# Fitting a minibinder around the serine of a carrier domain

A serine sits at the start of a target helix, between an aspartate and a cluster of leucines. The target is a carrier domain-containing protein from Chloroflexota, possibly just one domain of it, and our binder is a 91-residue miniprotein.

Target sequence: MTAKVIEQFILDDLLLGMRQDPIAPDESLISSGILDSLALLRLITFLEERFGIAIEDHEVMQENFETIARMEAFVAAKQPA

Starting binder: NLSPEEDEELKILIRKAIPKYKEKFKEVSKRAYEAFDDFVKELYANTNPDTPGEEIASTVSKFLYLLKIVDFKDDPEVLKVAQEMIDELNQ

Predicted complex (target, then binder):
């Protein structure tokens, strides 16, 4: 499941055990300051590789990556039919 | 797709831009300089001589957009430096 895969990557690879609680699908990741620019770059790269999508520079915006739910919707819209 | 000559020209542009903009970030923000330096270390760790220049440029551009919207959205001096580098890489 896309949302669970994204959550697990954030907890394990970006936050490195600093947070153990689940991340709610609507929890703010950018405005909250939980993820910085380099962490988000790693996340974008992960999404491209894991889900076989290409994320264009103009698509790098807060509305697409603010929450796990938004990332899940973005990935679903970009994936091949 | 870039010819071998165009690819090499882009790689040269990137190699020259990195130290230039590292200094420009340092002039306006210690935080931005450190964030950019951390990114550069990771970029070099994840690329090799065979990595296409367009892929490297795209990765740099994405990081610069993220600096603008995440860490420094309210810092006009950092925003200006980041946009200058984006513009240089997209010539």

Every structure here, and every gain, loss or tie, is computed rather than measured. Each round makes substitutions in the best binder so far, which we call the reference.

## 1. K62Q

Binder K62, on helix 3, touches target I44 and V60, hydrogen-bonds to the I55 backbone and forms a salt bridge with D57. With glutamine, predicted binding is reduced. Q62 keeps the backbone bond and adds one to target E48, but the salt bridge goes, as does binder S61's bond to D57. The charge probably matters.

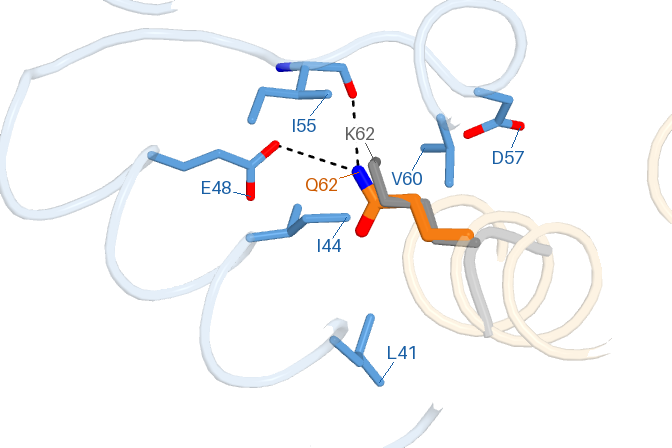
K62Q, with the old side chain gray, the new one orange, and target residues including E48, I55 and D57 blue. The close-ups each come from a single predicted structure, whose polar contacts are dashed; the text goes by what most predictions agree on, which may be fewer bonds.

## 2. Y65W

Binder Y65 lies against target D57 and V60. Tryptophan leaves predicted binding essentially unchanged, so tyrosine stays. The larger ring only grazes both residues, suggesting that extra bulk buys little here.

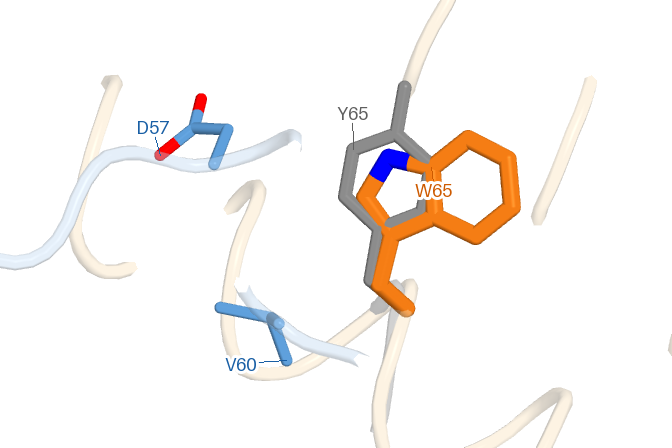
Y65W beside target D57 and V60.

## 3. L66Q/D71G

Binder L66 contacts the target serine, S37, along with L40, L41, I44 and V60. D71, in the binder loop after helix 3, touches target D36 and hydrogen-bonds to S37. The pair is strongly disfavored by the calculation, and no reliable pose emerges. Burying a polar group or losing the aspartate's bonds could each be responsible.

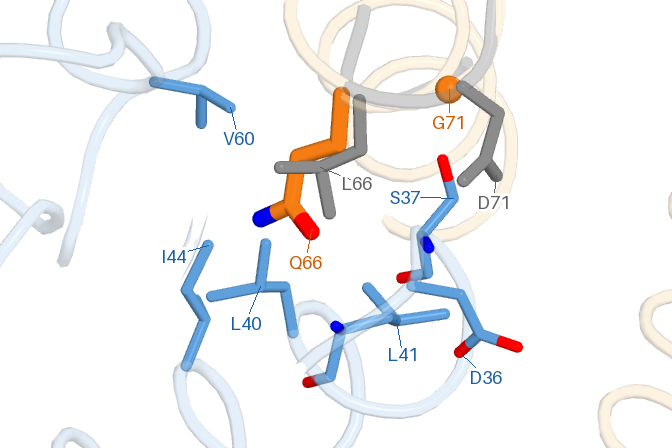
L66Q/D71G laid onto the reference pose, near target D36, S37 and L40.

## 4. F39W

On binder helix 2, F39 rests against target L38 and L41. With tryptophan, predicted affinity falls sharply. W39 scarcely reaches either leucine, and binder F63 loses L38 too. The wider ring apparently fits this hydrophobic patch badly.

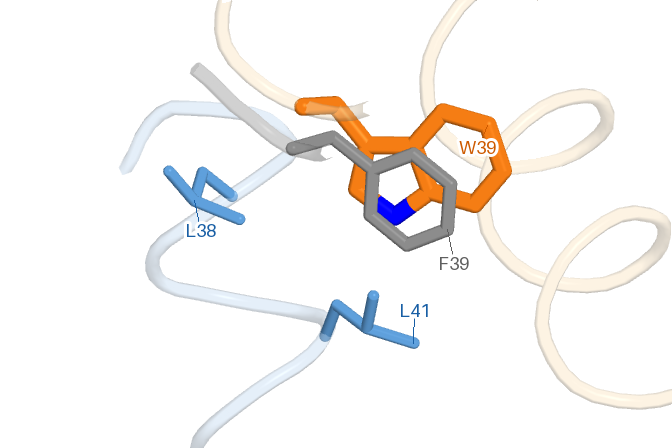
F39W beside target L38 and L41.

## 5. I69Q/K73E

Binder I69 meets target V60 and M61, while K73, in the binder loop, has no steady partner. This variant is a poorer predicted binder. Q69 hydrogen-bonds to the target backbone at V60 and Q62, E73 stays free, and binder K62 loses its salt bridge. Lost hydrophobic packing is a plausible cause, although the charge reversal may contribute.

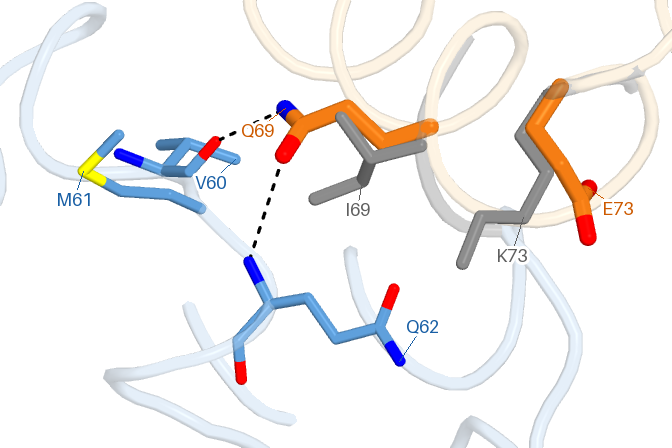
I69Q/K73E with target V60, M61 and Q62.

## 6. L66F/L67P

Both binder leucines hydrogen-bond through their backbones to target S37, and L66 also contacts the hydrophobic surface around target L40. Predicted binding is greatly reduced, with no trustworthy pose. Proline may distort helix 3, phenylalanine may crowd the interface, or both.

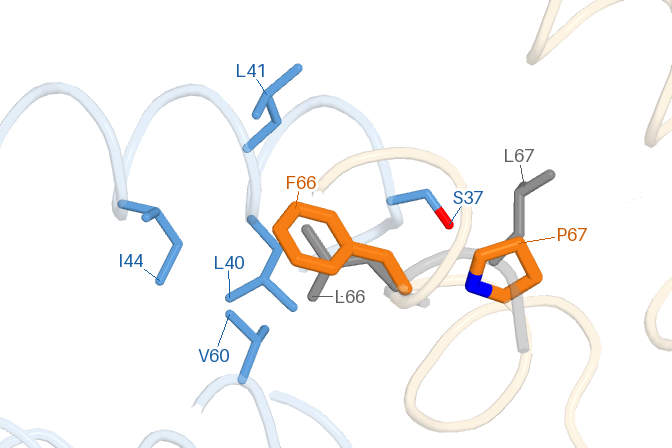
L66F/L67P near target S37, L40 and L41.

## 7. E77K

E77, on binder helix 4, makes no lasting contact with the target. With lysine, predicted affinity is about level, and the reference stands. K77 finds no partner either, which probably explains the tie.

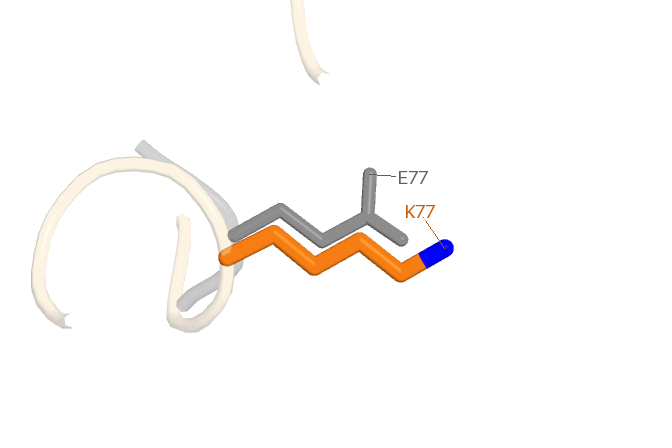
E77K, with no target residue near enough to draw.

## 8. S61A

Binder S61 hydrogen-bonds to target D57. The calculation is roughly indifferent to alanine, so serine remains. A61 merely brushes D57, suggesting that this bond is dispensable.

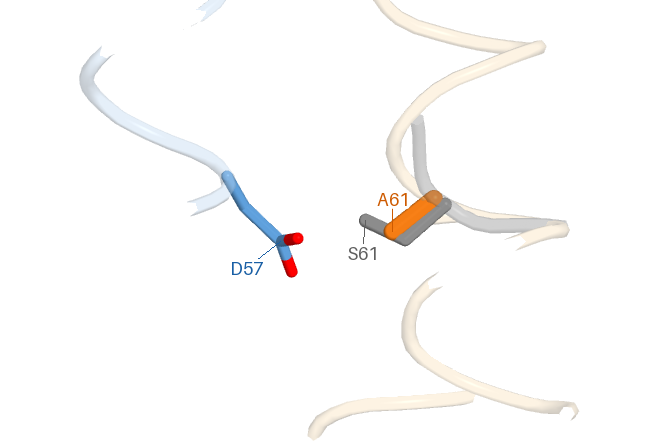
S61A beside target D57.

## 9. E42Q/L66V

Binder E42 forms a salt bridge with target R42, while binder L66 reaches from target S37 to V60. Together, the substitutions are predicted to diminish binding. The bridge disappears, V66 touches only S37 and L40, and binder L67 loses its backbone bond to S37. Either the missing charge or valine's poor suitability for helices could explain it.

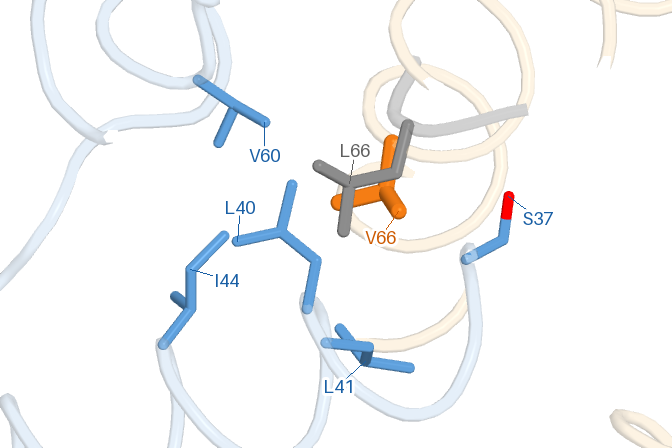
L66V among target S37, L40, L41, I44 and V60.

## 10. E42D/F63P

Binder E42 pairs with target R42, and binder F63 covers target S37, L38 and L41. The result is a far poorer predicted binder that cannot be placed with confidence. Proline within helix 3 is the likelier culprit, but the shorter acid is not tested alone.

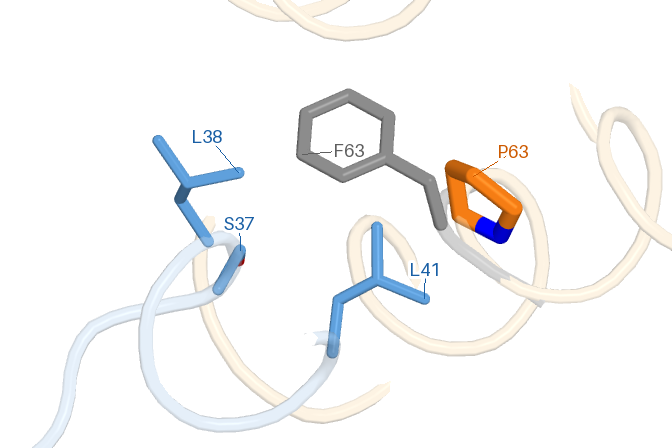
F63P near target S37, L38 and L41.

## 11. F63T

Now threonine alone replaces the binder ring over target S37, L38 and L41. Predicted affinity falls. T63 hardly reaches L41, and binder L67 and D71 each lose a hydrogen bond to S37. The ring seems to help seat its neighbors.

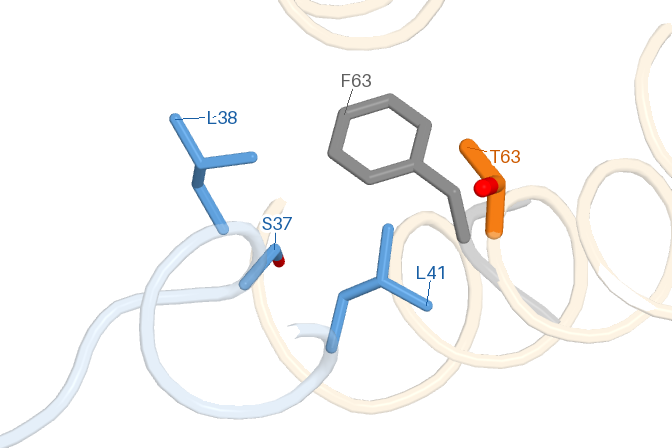
F63T near target S37, L38 and L41.

## 12. L66A

Alanine trims binder L66, which touches target S37, L40, L41, I44 and V60. This is favored by the calculation and becomes the reference. A66 retains only S37 and L40, but binder S61, Y65 and I69 gain packing against target D57, H58 and L40, respectively. A small, helix-friendly residue may let helix 3 settle closer, outweighing losses that include K62's salt bridge to target D57.

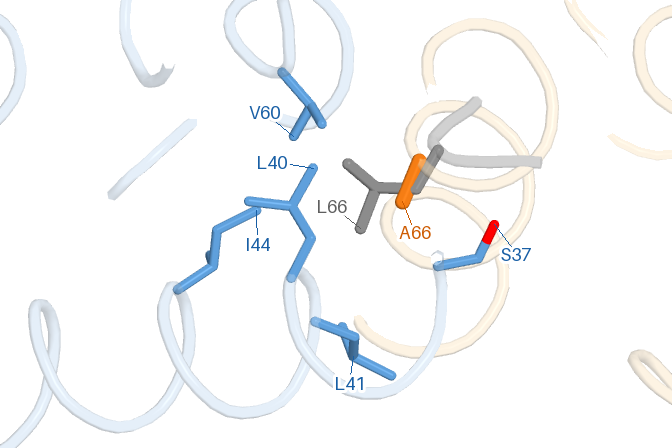
L66A among target S37, L40, L41, I44 and V60.

## 13. F63H

Histidine puts a smaller, more polar ring where binder F63 meets target S37, L38 and L41. Predicted binding is reduced. H63 keeps S37 and L41, but neither it nor binder F39 holds L38. As with threonine, the leucines appear to prefer a large nonpolar partner.

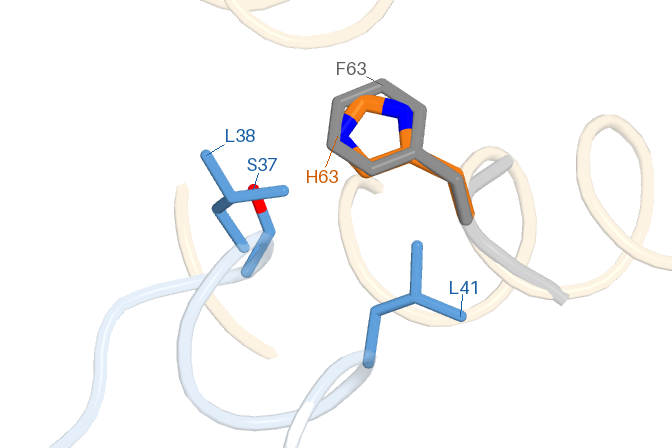
F63H near target S37, L38 and L41.

## 14. D71E

Binder D71 touches target D36 and hydrogen-bonds to both the backbone and side chain of S37. Glutamate is predicted to boost binding and is carried forward. E71 keeps both bonds and adds packing against S37. Its longer reach may compensate for lying near the like charge of D36.

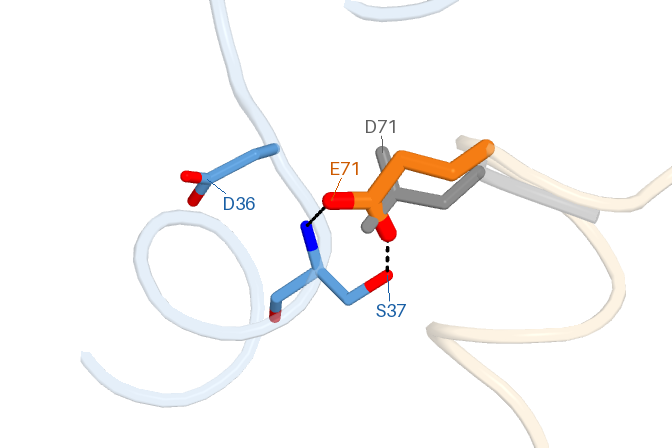
D71E beside target D36 and S37.

## 15. R31E/V70S

R31, on binder helix 2, has no stable target contact, and binder V70 now leans on target D36 and S37. Predicted affinity rises, and both substitutions join the reference. S70 hydrogen-bonds to the S37 backbone, while binder I69 and K73 pick up target I30 and S31. The new bond is an attractive explanation, though E31, still without a partner, could also contribute.

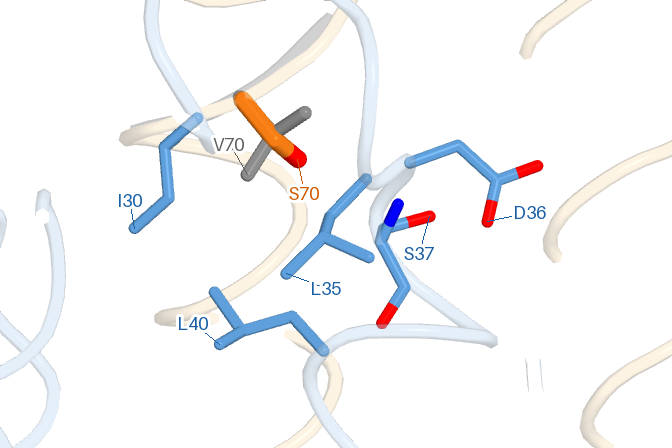
V70S near target I30, D36 and S37.

## 16. L67Q

Binder L67 only skims target S37. Glutamine is disfavored by the calculation. Q67 makes fuller contact with S37, while binder K73 loses target S31. These small shifts do not clearly explain the result.

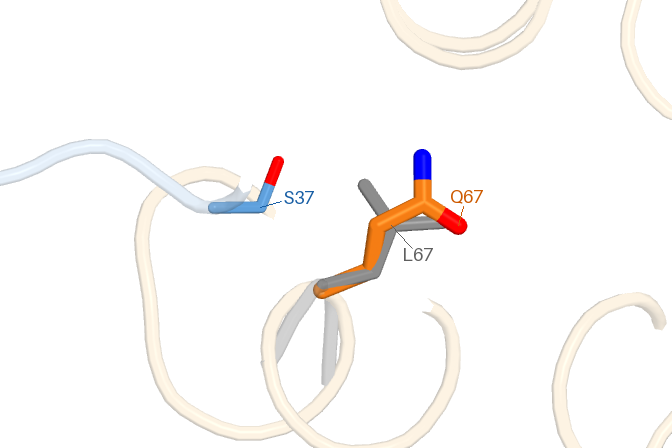
L67Q beside target S37.

## 17. K62G

Binder K62 now forms its salt bridge with target E48, bonds to the I55 backbone and touches D57 and V60. Glycine is predicted to diminish binding severely. G62 has only glancing contact with target L41 and D57, and the contacts with target I30 and S31 vanish. Glycine probably both removes an anchor and loosens the helix.

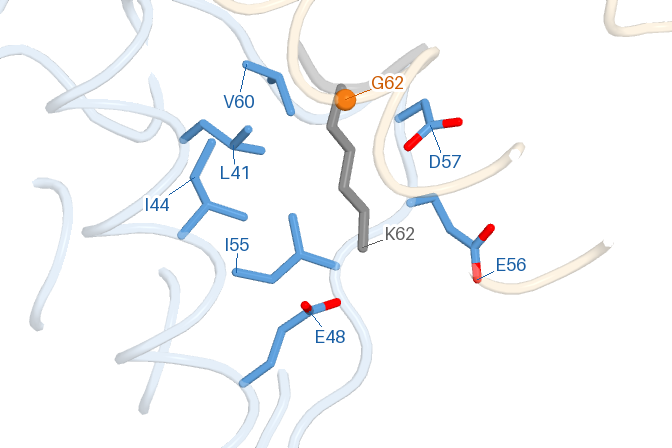
K62G near target E48, I55, D57 and V60.

## 18. S70D

Binder S70 touches target D36 and bonds to the S37 backbone. With aspartate, predicted affinity falls steeply. D70 contacts target I30 and D36 but lacks that bond, and binder I69, E71 and K73 each lose some packing. Another acid beside binder E71 and target D36 may concentrate too much negative charge.

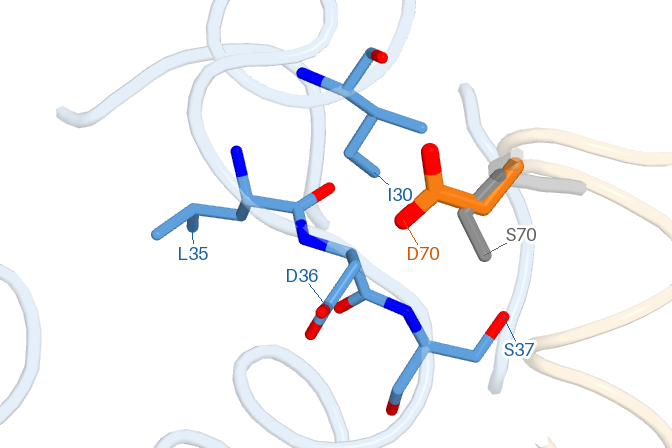
S70D near target I30, L35, D36 and S37.

## What this target wants

The best design carries R31E/L66A/V70S/D71E. It is a far better predicted binder than the start, with a confidently modelled interface.

Final binder: NLSPEEDEELKILIRKAIPKYKEKFKEVSKEAYEAFDDFVKELYANTNPDTPGEEIASTVSKFLYALKISEFKDDPEVLKVAQEMIDELNQ

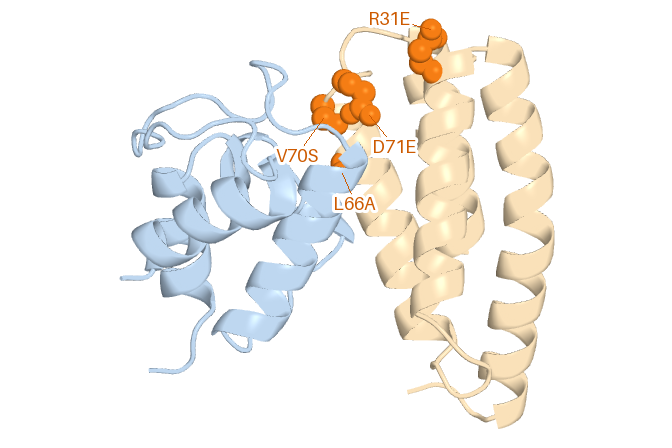
The final complex, with the target pale blue, the binder pale orange and the substituted side chains as orange spheres.

Around target S37, the predictions favor hydrogen bonds from the binder loop: glutamate at 71 and serine at 70, the latter introduced only alongside R31E. They favor phenylalanines at binder positions 39 and 63 over target L38 and L41. Along helix 3, they favor lysine at 62 near the target's acids, a small alanine at 66, and probably a hydrophobic residue at 69 against target V60 and M61. Keeping binder E42 opposite target R42 may help too, while binder positions 61, 65 and 77 tolerate the substitutions tried.

The predictions argue against a larger ring at binder position 39, an uncharged residue at 62, smaller polar residues at 63, glutamine at 67 and aspartate at 70. Proline in helix 3 also looks best avoided, though it appears only in paired substitutions.